# Substitutions in an antibody Fv against a Myxococcota DUF5666 domain-containing protein

Target, a DUF5666 domain-containing protein from Myxococcota (possibly one domain of it): MGRRMRLVAASSLGLGFGFGVALVPAVAQQEKAPQGEMEVTGPVTNLSGTCPSLQFTIATQQVTTDANTEFDDGTCDAIVNGLAVEVEGMVGSDGVLAAEEVDLKVD

Starting Fv, with heavy (HC) and light (LC) chains each numbered sequentially: VH: QVQLQESGPGLVQPSQSLSITCTVSGFSLTDSGVHWVRQSPGKGLEWLGVITKSGTTHYNAAFISRLSISKDNSKSQVFFKMNSLQTNDTAIYFCVRRNVISTEDVYWGQGTLVTVSA VL: DVLMTQTPLSLPVSLGDQASISCRSSQTLLSSNGNSNLEWYLQKPGQSPKLLIYKASNRASGVPDRFSGSGSGTDFTLKISRVEAADLGVYYCFQKLNGIGTFGGGTKLEIK

All structures and binding effects described here were computed, not measured.

## Trial 1

When HC I101V was introduced, binding was predicted to stay about the same. In CDR-H3, valine kept isoleucine's packing against target E37, E88, G89, M90 and E100, although a backbone hydrogen bond to E100 disappeared. The extra methyl group apparently mattered little. The starting design remained the template, the best design so far.

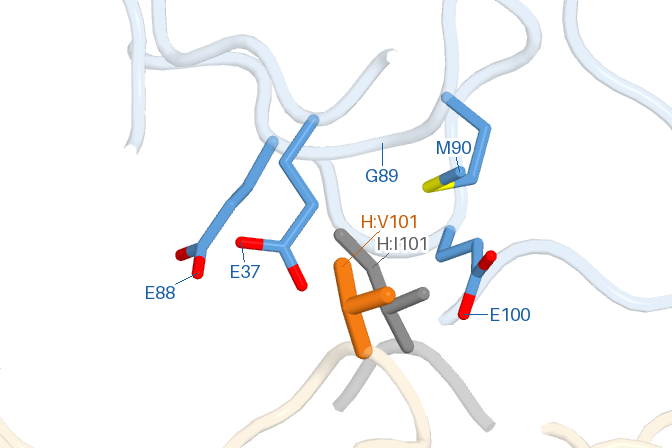
HC I101V, with the old side chain gray, the new one orange and target E37, E88, G89, M90 and E100 blue. Each close-up shows one of several predicted models, with close polar atoms joined by dashes; the text follows the consensus of the predictions, so the two can differ.

## Trial 2

With LC G99P in place, predicted binding was far weaker than for the template. This CDR-L3 glycine only grazed target E70, and the variant could not be placed reliably. Proline may have forbidden a backbone shape the loop needed. It was dropped.

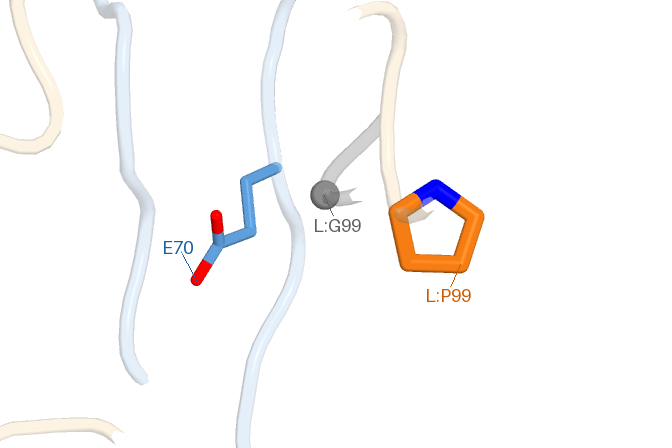
LC G99P near target E70, overlaid on the template's pose.

## Trial 3

Predicted binding with HC T56N, N99L and I101F worsened. HC T56, in CDR-H2, had packed on target D72 and hydrogen-bonded to D73. In CDR-H3, N99 had brushed target M1, G2 and E37, while I101 lay against the patch around E88. Phenylalanine might have crowded that patch, but the variant's position was too uncertain to tell. None was kept.

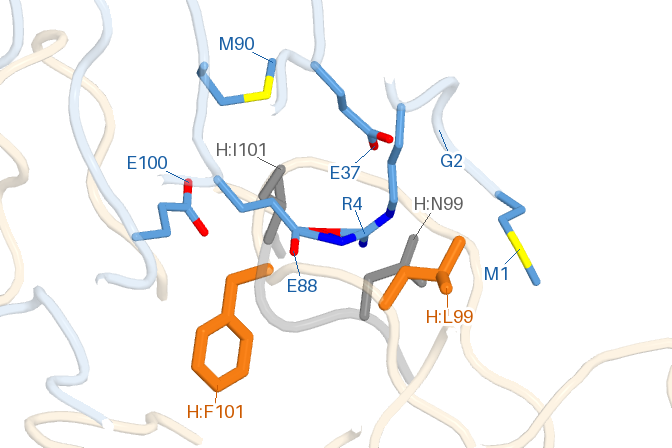
HC I101F and N99L, overlaid on the template's pose, near target M1, E37, E88 and E100.

## Trial 4

When HC T56Y and LC N98L were introduced, binding was predicted to weaken. A bulky ring replaced the threonine beside target D72 and D73, and leucine replaced a CDR-L3 asparagine that skimmed target A67 through F71. No dependable model of the complex emerged to separate their effects, and the template stood.

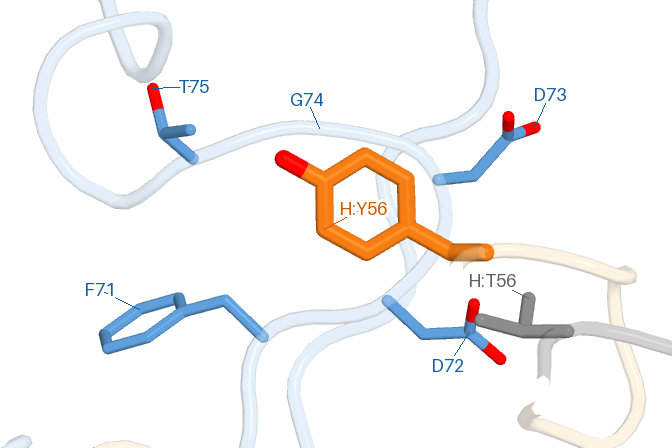
HC T56Y beside target F71 through T75.

## Trial 5

With HC R97V and LC L97Y in place, predicted binding was far weaker. HC R97 scarcely reached target M1, but may have supported CDR-H3 from its base. LC L97 had packed on target A67 and N68, where tyrosine might not fit. The binding mode was unresolved, and both were discarded.

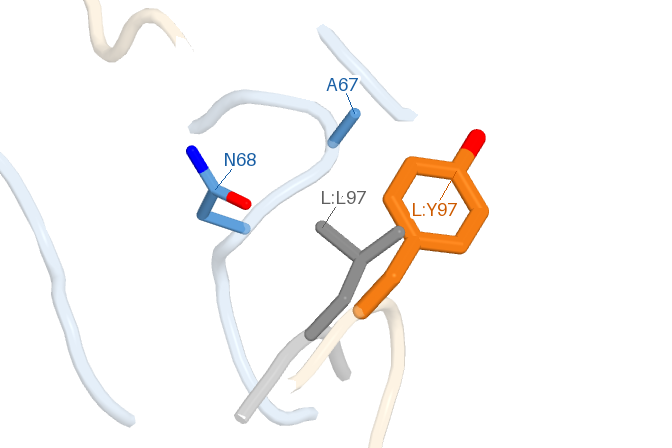
LC L97Y beside target A67 and N68.

## Trial 6

Predicted binding with HC R97T and V100L worsened sharply, and the template was retained. HC V100 had rested on target E100 and E101; leucine's placement was uncertain. Both large losses involving HC R97 removed positive charge near an acidic surface, but neither isolated that change.

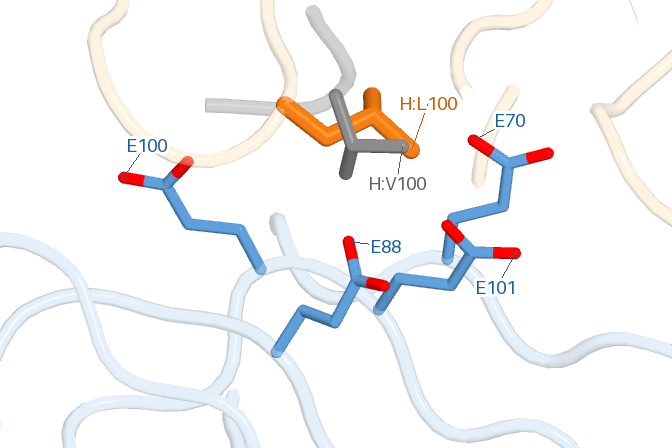
HC V100L among target E70, E88, E100 and E101.

## Trial 7

When LC S32N was introduced, binding was predicted to improve. In CDR-L1, serine had hydrogen-bonded to target T64 and D66. Asparagine kept the T64 bond and the backbone bond to D66, traded the side-chain bond to D66 for packing, and reached the T65 backbone. Its longer amide seemed to suit this strand edge.

The Fv also shifted. HC K53 lost its salt bridges to target E39, E86 and E88, while HC T52, S54 and V100 gained contacts with target D72, D73 and E70, respectively. The benefit may therefore have extended beyond one residue. This became the template.

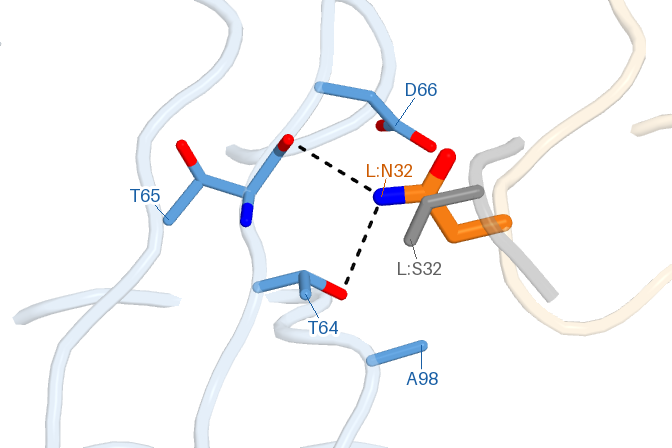
LC S32N with target T64, T65, D66 and A98.

## Trial 8

With HC G33R and S54N in place, predicted binding was stronger than for the template. The CDR-H1 glycine had made no lasting contact, whereas arginine formed salt bridges with target E70 and E101 and hydrogen-bonded to the F71 backbone. HC N54 kept serine's contacts with target D72 and D73, adding packing and a backbone hydrogen bond at D72. HC K53 also engaged target D72 and D103.

Positive charge and hydrogen-bond donors plausibly complemented these carboxylates, although neither substitution was tested alone. Both were carried forward.

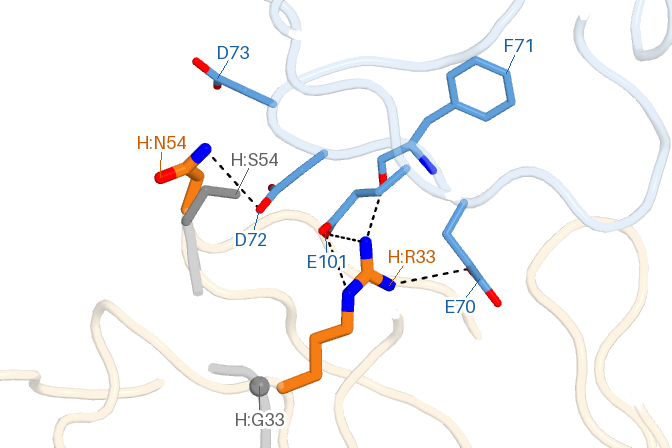
HC G33R and S54N facing target E70, F71, D72, D73 and E101.

## Trial 9

Predicted binding with HC I101M, HC S102Y and LC N98Y improved. HC I101 had by then packed only on target E88; flexible methionine also reached E37, G89 and E100. Where HC S102 had no persistent contact, tyrosine packed on target M1 and E37 and hydrogen-bonded to E37. LC Y98 kept asparagine's backbone bond to target A67 and added packing there.

The broader packing seemed to outweigh the loss of LC N37's packing on target N68 and LC K55's salt bridge to target E100. All three entered the template.

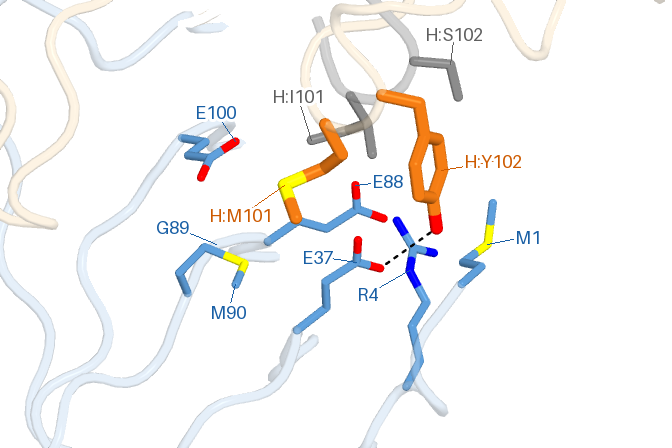
HC I101M and S102Y with target M1, E37, E88, G89 and E100.

## Trial 10

When HC R33H was introduced, binding was predicted to stay about the same. Histidine gave up arginine's salt bridges and its bond to the target F71 backbone, leaving a hydrogen bond to E101. HC Y102 lost its hydrogen bond to target E37 but gained contacts with N68 and E100, perhaps compensating. The salt bridges thus looked replaceable, though the template kept arginine.

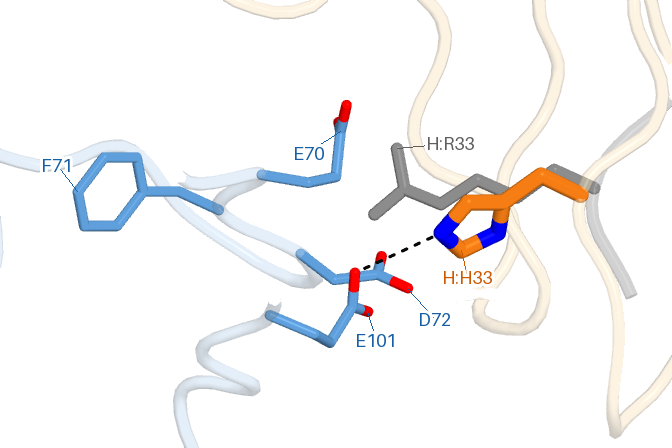
HC R33H near target E70, F71, D72 and E101.

## Trial 11

With HC T52S, HC T56N and LC Y98N in place, predicted binding was far weaker. The threonines had hydrogen-bonded to target D72, with HC T56 also binding the D73 backbone. Their replacements made only glancing contact, HC N54 lost its bonds to target D72, and LC N98 lacked tyrosine's packing on target A67. Staying polar was apparently not enough to preserve the CDR-H2 network. The set was rejected.

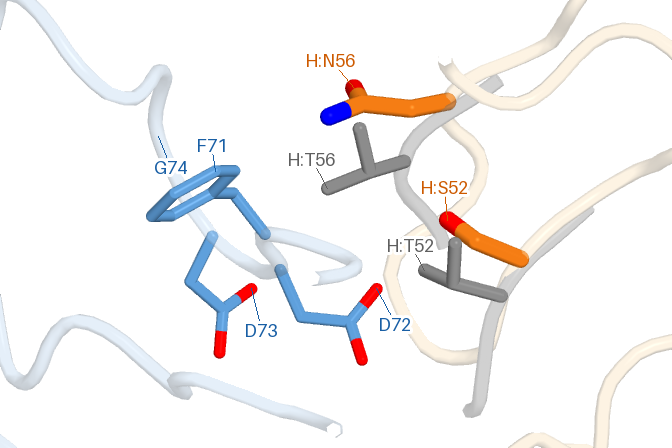
HC T52S and T56N beside target F71 through G74.

## Trial 12

Predicted binding with HC H58K and LC G99A worsened. HC H58 had only brushed target F71, and neither LC G99 nor either new residue held a steady contact. Elsewhere, HC R33 switched a salt bridge from target E101 to D72, and HC T52 and N54 loosened their hold on D72. Any effect was probably indirect, and the template stayed.

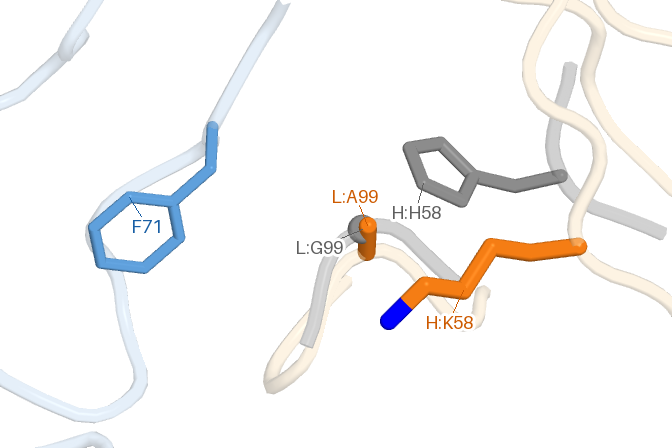
HC H58K and LC G99A, shown with target F71.

## Trial 13

When HC T56K and LC S31F were introduced, binding was predicted to weaken greatly. HC T56 had bonded to target D72 and D73, while LC S31 hydrogen-bonded to target D66 and packed on N68. Losing these small hydroxyl-bearing side chains may have disturbed both sites, but no trustworthy arrangement was found. Neither was adopted.

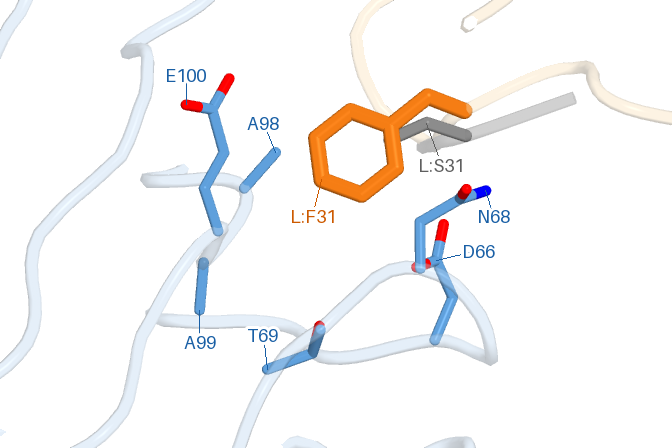
LC S31F near target D66, N68, T69 and A98 through E100.

## Trial 14

With LC Y98N in place, predicted binding was weaker, so tyrosine stayed. The backbone bond to target A67 survived while the packing vanished, suggesting that the ring itself contributed. The larger loss in trial 11 then pointed to an additional cost from its threonine substitutions.

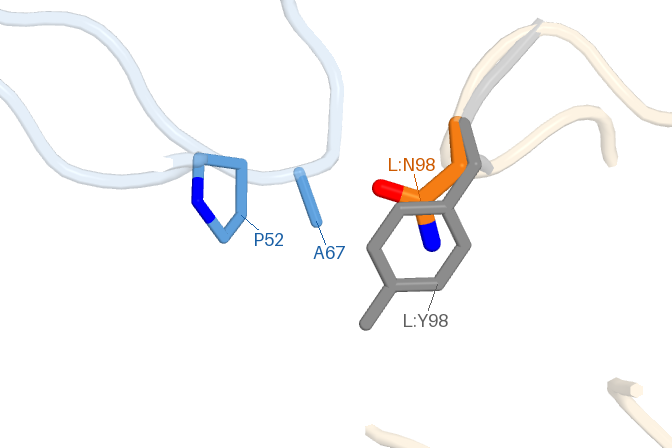
LC Y98N with target P52 and A67.

## Trial 15

Predicted binding with HC R33Y and V100N worsened markedly. Both original residues had contacted target E70 and E101, and the valine also packed on target E100. Since histidine had been tolerated at HC 33, charge loss alone seemed an unlikely cause. Tyrosine's bulk or lost valine packing might have mattered, but the complex was poorly defined. The template was unchanged.

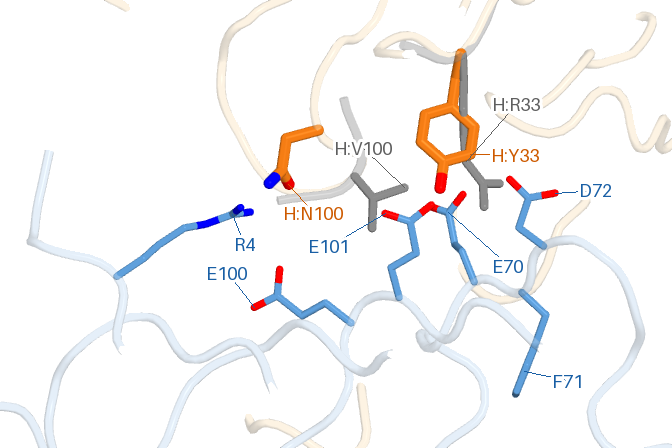
HC R33Y and V100N, overlaid on the template's pose, near target E70, F71, E100 and E101.

## Trial 16

When HC R33M, T56Q and Y102V were introduced, binding was predicted to weaken severely. They replaced the residues hydrogen-bonding to target F71, D72/D73 and E37, respectively. With no credible placement of the Fv, the loss could not be apportioned, and none was retained.

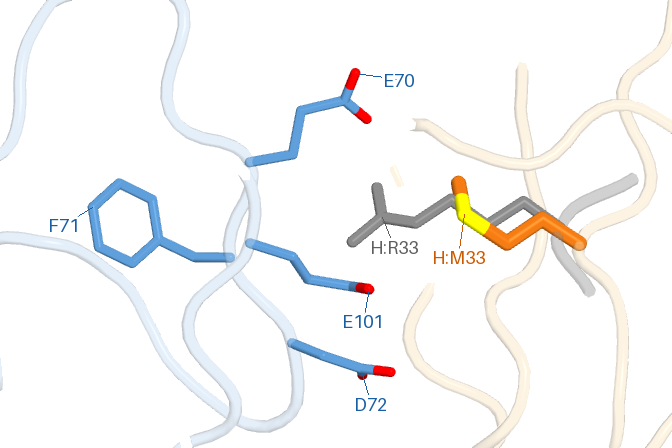
HC R33M, overlaid on the template's pose, near target E70, F71, D72 and E101.

## The best design and what the target favors

The template from trial 9 was best overall, with a confidently modelled interface and far stronger predicted binding than the start. It carried HC G33R, S54N, I101M and S102Y, plus LC S32N and N98Y.

Final sequence: VH: QVQLQESGPGLVQPSQSLSITCTVSGFSLTDSRVHWVRQSPGKGLEWLGVITKNGTTHYNAAFISRLSISKDNSKSQVFFKMNSLQTNDTAIYFCVRRNVMYTEDVYWGQGTLVTVSA VL: DVLMTQTPLSLPVSLGDQASISCRSSQTLLSNNGNSNLEWYLQKPGQSPKLLIYKASNRASGVPDRFSGSGSGTDFTLKISRVEAADLGVYYCFQKLYGIGTFGGGTKLEIK

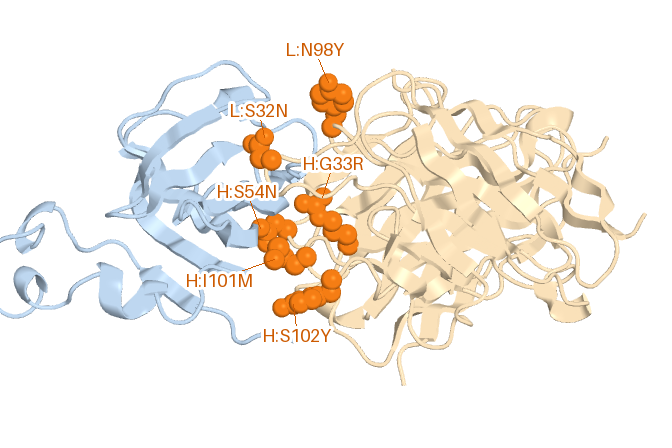
The final complex, with the target pale blue, the Fv pale orange and the changed side chains as orange spheres.

The predictions favored compact hydrogen-bonding residues around target D72 and D73, namely HC T52, N54 and T56, and along target T64 through N68, namely LC S31 and N32. Target E70, E101 and D103 were met by positive charge from HC R33, HC K53 and LC K96, although histidine served about as well at HC 33. Packing came from HC V100 near target E70, E100 and E101, HC M101 and Y102 around target E37, and LC L97 and Y98 on target A67.

The predictions argued against proline at LC 99 and against trading LC Y98 for asparagine. Replacing HC T56, R97 or V100 also looked risky, though those changes were only tried in combinations. Overall, this acidic surface favored well-placed hydrogen-bond donors backed by close packing.